# Redesigning a nanobody against Bacillus RNA polymerase

The target is Bacillus RNA polymerase, possibly a single domain of it: MLMIFNSEEDLIIAMKKHDQDALKEVIDQYGKLILYIIHKSLSTPIEKQYVDDCYNDVFTVIWFNIDQFDNVKSGIIAAFYRYHV

The starting nanobody, numbered sequentially rather than by an antibody scheme: EVQLLESGGGEVQPGGSLRLSCAASGFTVGTSSMSWYRQAPGKQREWVSVITSRGRIMYAESVKGRFTISRDNAKNTLYLQMSSLRAEDTAVYYCVRLVATYSGGGGGPEEYWGQGTLVTVKP

The predicted pose of the binder on its target:
């Protein structure tokens, strides 16, 4: 199925409607970026046990706060650095 | 196996209170993003509240100030305390776990849903 999010604006509109395909697309596009950021921040052996929790929390915050963001990438970065989710 | 079992629903008068419970197994509630959704008859599901693994709480505007989400990690249970109930709050309430996976690259979000518990607010 062609669930086209041809632009950042289309993706955000669908995220605001809580479209599950939009969340899947955000995870597909930004999951590796978020993992990279998390691993740079949670680098000690004790901190590494929280990587999965932090990953889930970033997308949870974006999913329920999408109205506050201009674009998904900046929202992901802000959610991580401001809130340490 | 992940299981979510809601309870605590029932009939209540307007202005009344109920506490919903969601007993979880197969995962740890205290380290998971957990949410409540509801679905009124003939309507689409709507989210009600969420608590993240780190304890950040968010509410839908329609329930702010009336509903409180919480969890008891010793009992592995999620709660929704509902107060000042209105006819509009009549719905089946669902406990939901949202999991975003990073393994495999192509995995989508997984939602694990309970069977629901009915809340009816009668005039």
């Amino acid at each position: 199925m062609l669930m086209i999010f041809n632009s950042e604006e289309d993706l955000i509109i669908a995220m605001k409607k809580h479209d599950q395909d939009a969340l899947k697309e955000v995870i597909d596009q930004y999951g590796k970026l978020i993992l990279y950021i998390i691993h740079k921040s949670l680098s000690t052996p004790i901190e590494k046990q929280y990587v999965d929790d932090c990953y889930n929390d970033v997308f949870t915050v974006i999913w329920f706060n999408i109205d506050q963001f201009d674009n998904v990438k900046s929202g992901i970065i802000a959610a991580f650095y401001r809130y340490h989710v | 196996e992940v299981q979510l079992l809601e309870s605590g629903g029932g009939e209540v008068q307007p202005g009344g209170s109920l506490r919903l419970s969601c007993a979880a197994s197969g995962f740890t509630v205290g380290t998971s993003s957990m949410s409540w959704y509801r679905q009124a008859p003939g309507k689409q599901r709507e989210w009600v509240s969420v608590i993240t693994s780190r304890g950040r709480i968010m509410y839908a505007e329609s329930v702010k100030g009336r509903f409180t989400i919480s969890r008891d990690n010793a009992k592995n249970t999620l709660y929704l305390q509902m107060s000042s109930l209105r006819a509009e709050d009549t719905a089946v309430y669902y406990c939901v776990r949202l999991v975003a996976t990073y393994s495999g690259g192509g995995g989508g979000p997984e939602e694990y849903w309970g069977q629901g518990t009915l809340v009816t607010v009668k005039p």

All structures and binding effects here are computed predictions, not measurements.

## Trial 1: P109V

Problem: Suppose CDR3 carries P109V. Does the nanobody become a poorer binder?

Solution: No, it is predicted to bind about as well. Valine keeps proline's contacts with target Leu23 and Lys24 but loses Ile27, while binder Gly107 gains a backbone hydrogen bond to target Asp28. The starting design remains the running best.

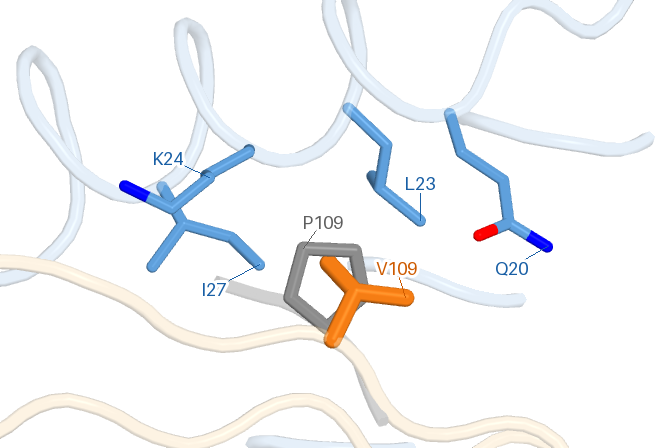
P109V, with the old side chain gray, the new one orange, and target Gln20, Leu23, Lys24 and Ile27 blue. The close-ups each come from a single predicted structure, whose polar contacts are dashed; the description keeps to bonds found in a majority of the models.

## Trial 2: G108S

Problem: How would you characterise the effect of G108S, in CDR3?

Solution: Neutral: predicted binding is unaltered. Either residue only grazes target Lys24, and glycine stays.

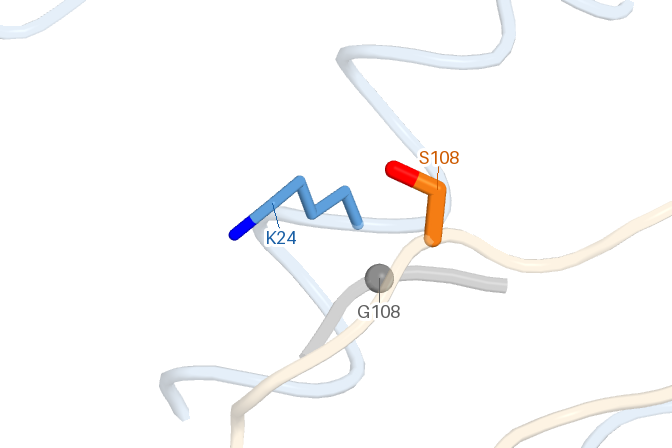
G108S beside target Lys24.

## Trial 3: L98I

Problem: After L98I in CDR3, does the nanobody bind more or less avidly?

Solution: Apparently neither, in the model. Leucine rests against target Trp63, whereas isoleucine merely brushes Leu23 and Asn56, so that contact seems dispensable. Leucine stays.

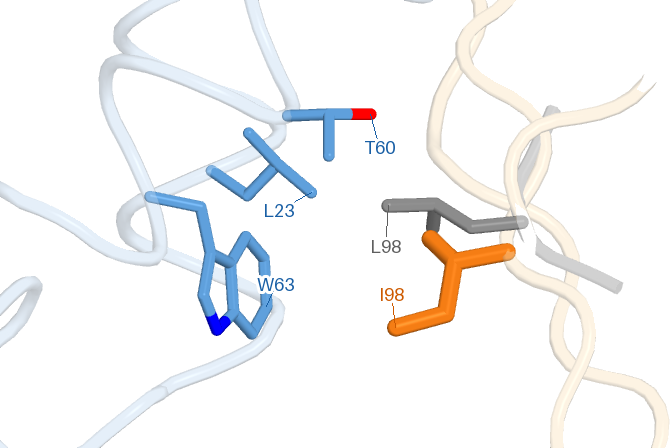
L98I with target Leu23, Thr60 and Trp63.

## Trial 4: A100N

Problem: Suppose A100N is present in CDR3. Does binding weaken?

Solution: No, predicted binding is much as before. Asparagine keeps alanine's contacts with target Asn56 and Phe59 and adds a hydrogen bond to Asn56, but binder Ser33 loses its packing against target Thr60. The replacement is dropped.

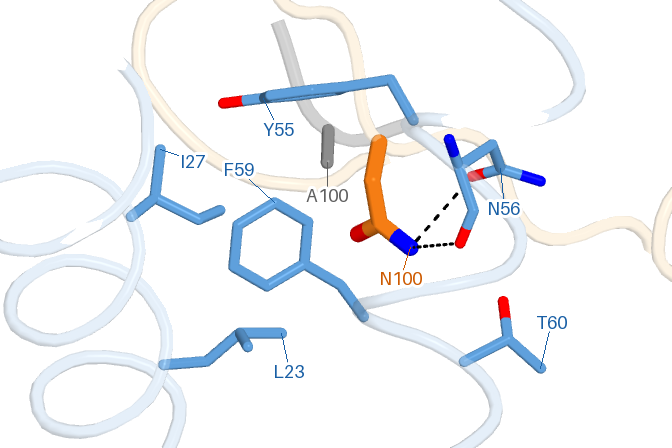
A100N with target Asn56, Phe59 and Thr60.

## Trial 5: R54G

Problem: What effect does R54G, in CDR2, have on binding?

Solution: Unfavourable: predicted binding suffers. Arginine's backbone hydrogen-bonds to target Asp57. The glycine variant cannot be placed reliably on the target, so the cause is uncertain, though glycine's flexibility may loosen the loop. Arginine stays.

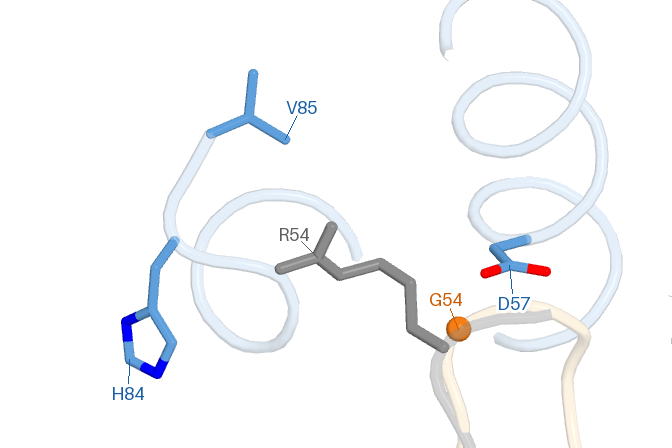
R54G with target Asp57, His84 and Val85.

## Trial 6: Y102R

Problem: After Y102R in CDR3, is binding tighter or looser?

Solution: Neither, by prediction. Tyrosine touches target Leu35, Asp52 and Tyr55 and hydrogen-bonds to Asp52; arginine keeps only Tyr55. New contacts elsewhere, with target Trp63 and Phe64, may compensate. Tyrosine stays.

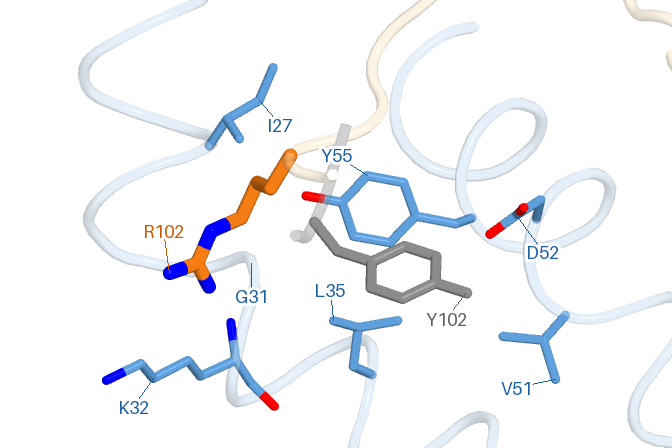
Y102R with target Leu35, Asp52 and Tyr55.

## Trial 7: V50F

Problem: Suppose CDR2 carries V50F. Is this a poorer binder?

Solution: No, it is modelled as about equally good. Valine touches target Phe64, and the larger ring also reaches Thr60 and Val61. However, binder Ser33 and Arg54 each lose a hydrogen bond, perhaps cancelling the gain. Valine stays.

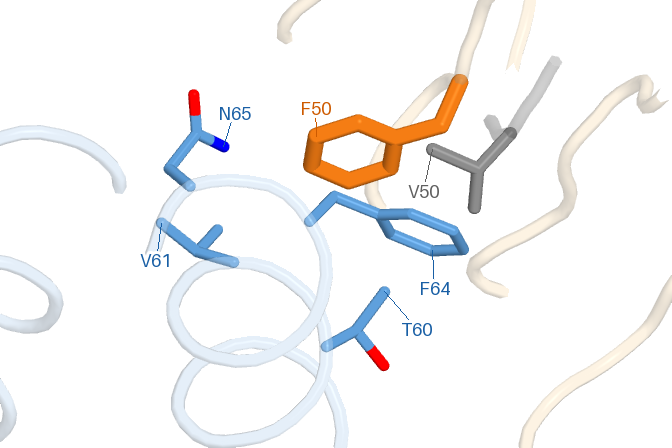
V50F with target Thr60, Val61 and Phe64.

## Trial 8: G106K

Problem: How does G106K, in CDR3, affect binding?

Solution: The predicted effect is neutral. Glycine hardly reaches target Lys24, and lysine finds no lasting partner for its charge. The running best is unchanged.

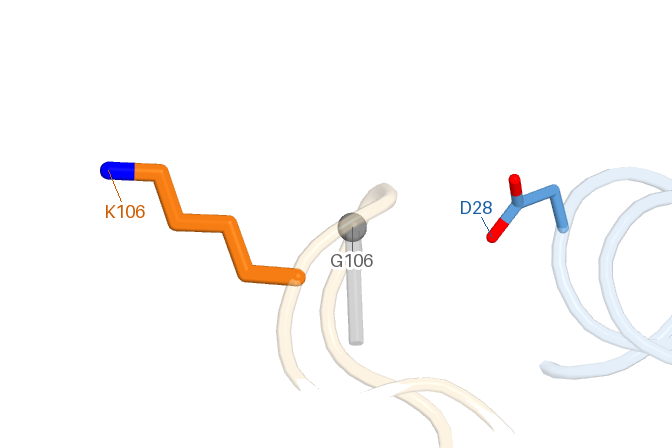
G106K near target Asp28.

## Trial 9: T31H

Problem: After T31H in CDR1, does the nanobody bind more or less avidly?

Solution: More avidly, the prediction suggests. Threonine only skims target Asp53, whereas histidine lies against it and forms a hydrogen bond. A longer side chain with a ring NH plausibly suits this carboxylate. T31H enters the running best.

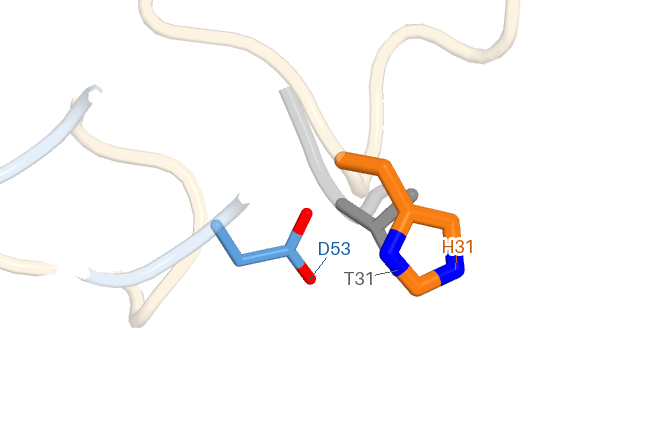
T31H beside target Asp53.

## Trial 10: P109Q

Problem: Suppose P109Q is added in CDR3. Does binding weaken?

Solution: No, computed binding is about the same. Of proline's target partners, Leu23, Lys24 and Ile27, glutamine retains only Leu23. A new backbone hydrogen bond from binder Gly107 to target Asp28 may offset this. Proline stays.

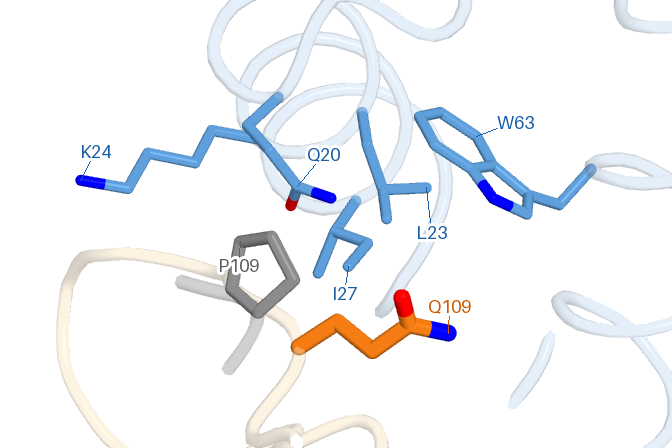
P109Q with target Leu23, Lys24 and Ile27.

## Trial 11: G104A

Problem: How would you characterise G104A, in CDR3?

Solution: Neutral: predicted binding holds level. Neither residue keeps steady contact with the target, and small packing shifts elsewhere bring no net benefit. Glycine stays.

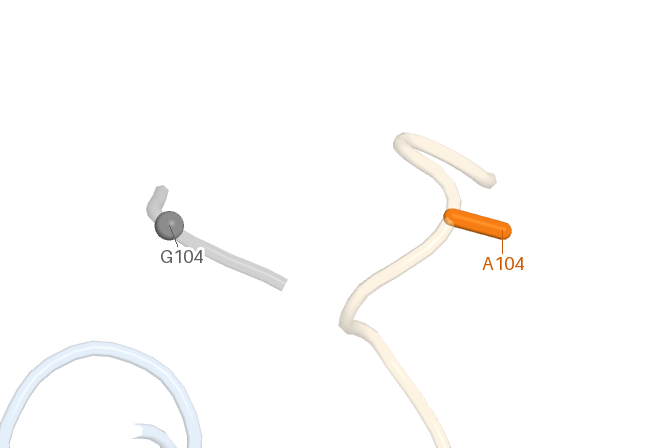
G104A, with the old binder laid onto the new pose and no target residue close enough to draw.

## Trial 12: A100F

Problem: After A100F in CDR3, is binding more or less avid?

Solution: Far more avid, by prediction. Alanine's side chain touches only target Phe59. Phenylalanine also reaches Leu23, Thr60 and Trp63, keeping the backbone hydrogen bond to Asn56. Its ring probably covers a largely hydrophobic patch that small alanine and polar asparagine cannot. Nearby, binder Pro109 shifts from target Lys24 and Ile27 to Trp63. A100F joins T31H in the running best.

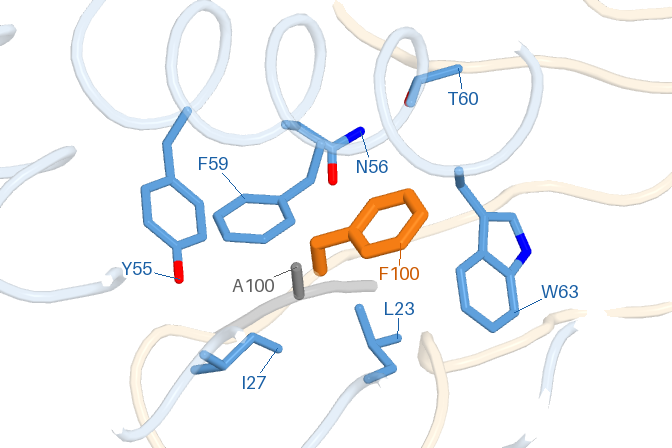
A100F with target Leu23, Asn56, Phe59, Thr60 and Trp63.

## Trial 13: T52N

Problem: Suppose CDR2 carries T52N. Is the binder poorer?

Solution: No, it is predicted to be about as good. Like threonine, asparagine contacts target Asp57 and Thr60 and hydrogen-bonds to Tyr83. It adds a bond to Asp57's backbone, but binder His31 loses packing against target Tyr50 and Asp53. Threonine stays.

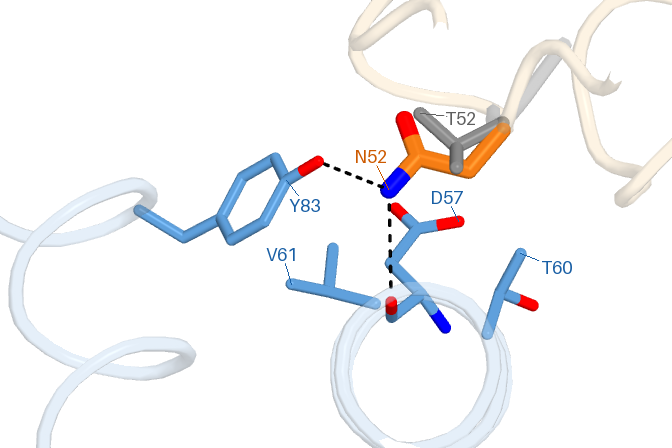
T52N with target Asp57, Thr60 and Tyr83.

## Trial 14: R54V

Problem: What is the effect of R54V, in CDR2?

Solution: Neutral: modelled binding is unaltered. The backbone hydrogen bond to target Asp57 survives, and arginine's charge seems unnecessary. The replacement is not kept.

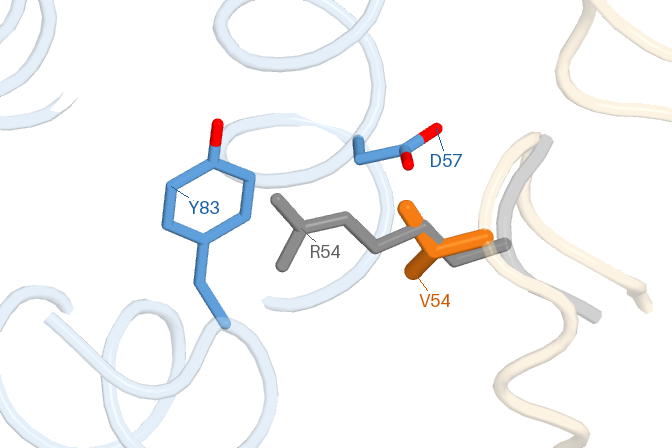
R54V with target Asp57 and Tyr83.

## Trial 15: R54Y

Problem: After R54Y, does the nanobody bind more or less avidly?

Solution: Apparently neither; predicted binding looks unchanged, and arginine stays. Tyrosine also preserves the backbone bond to target Asp57. Very different side chains serve here while glycine does not, suggesting that backbone shape is what matters.

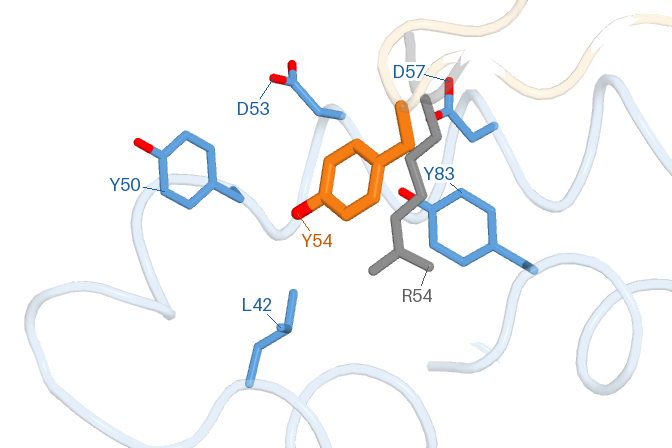
R54Y with target Tyr50, Asp53, Asp57 and Tyr83.

## Trial 16: T52L

Problem: Suppose T52L is present in CDR2. Is this a poorer binder?

Solution: Yes, a poorer one by prediction. Leucine still touches target Asp57 and Thr60 and adds Val61, but cannot make threonine's hydrogen bond to Tyr83. Binder His31 also loses its hold on target Asp53. Since asparagine is tolerated, this spot probably prefers a compact polar residue. Threonine stays.

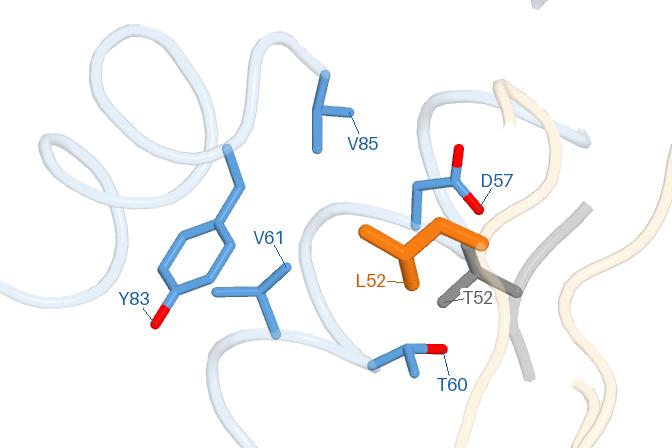
T52L with target Asp57, Thr60, Val61 and Tyr83.

## Trial 17: P109V

Problem: How would you characterise P109V, now alongside T31H and A100F?

Solution: Favourable: predicted binding improves. Proline leans on target Trp63, whereas valine meets Leu23 and makes a backbone hydrogen bond to Gln20. Binder Ser103 and Gly104 also engage target Lys32 and Asp28, respectively. This replacement is neutral in trial 1, so context matters: with Phe100 present, removing the rigid proline may let the loop settle better. P109V enters the running best.

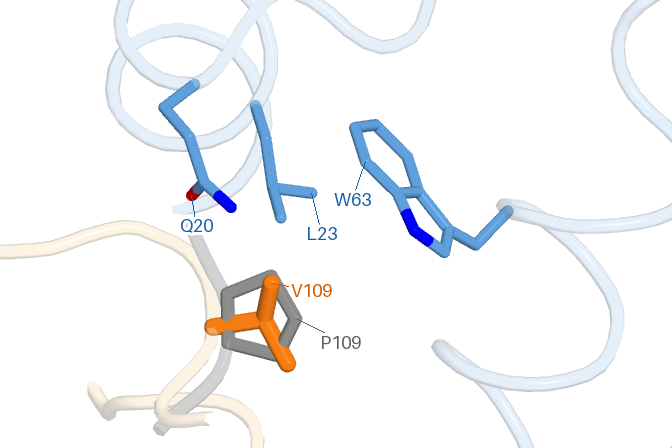
P109V with target Gln20, Leu23 and Trp63.

## Trial 18: F100A

Problem: After the reversal F100A, is binding more or less avid?

Solution: Far less avid, in the model. Alanine retains target Asn56 and Phe59 but gives up Leu23, Thr60 and Trp63, which supports the ring's role as an anchor. Phenylalanine stays.

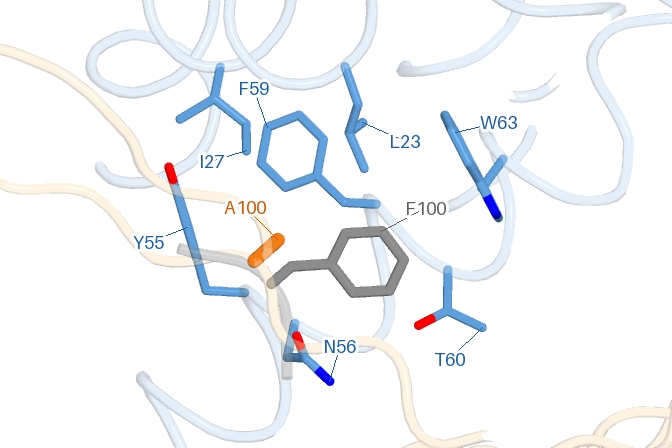
F100A with target Leu23, Phe59, Thr60 and Trp63.

## What this target wants

The overall best design carries T31H, A100F and P109V. Its interface is confidently modelled, and it is predicted to bind far better than the start.

Its sequence: EVQLLESGGGEVQPGGSLRLSCAASGFTVGHSSMSWYRQAPGKQREWVSVITSRGRIMYAESVKGRFTISRDNAKNTLYLQMSSLRAEDTAVYYCVRLVFTYSGGGGGVEEYWGQGTLVTVKP

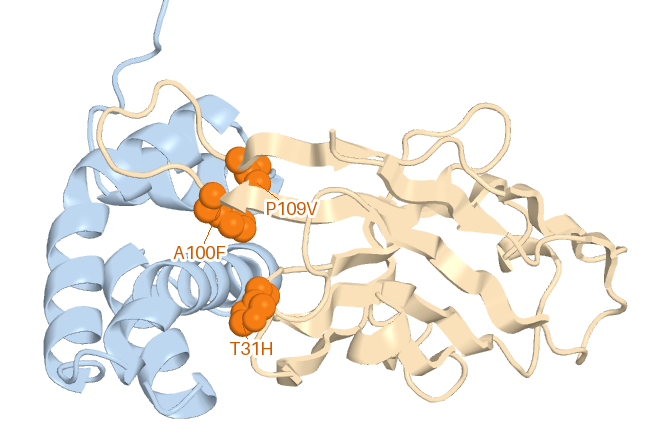
The final complex, with the target pale blue, the binder pale orange, and the T31H, A100F and P109V side chains as orange spheres.

Above all, the predictions favour a large hydrophobic ring at binder position 100, against target Leu23, Phe59, Thr60 and Trp63. They also favour histidine at 31, hydrogen-bonding to target Asp53, and, with both in place, valine at 109 beside target Gln20 and Leu23.

Around these, binder Tyr37, Trp47, Val50, Met58 and Leu98 offer nonpolar surfaces to target Phe64, while binder Thr52, Ser53 and Arg54 gather around target Asp57. The predictions favour a compact polar residue at 52 and accept varied side chains at 54.

They argue against alanine at 100, leucine at 52 and glycine at 54. The side chains tried in place of binder glycines 104, 106 and 108 make little or no target contact and bring no predicted gain.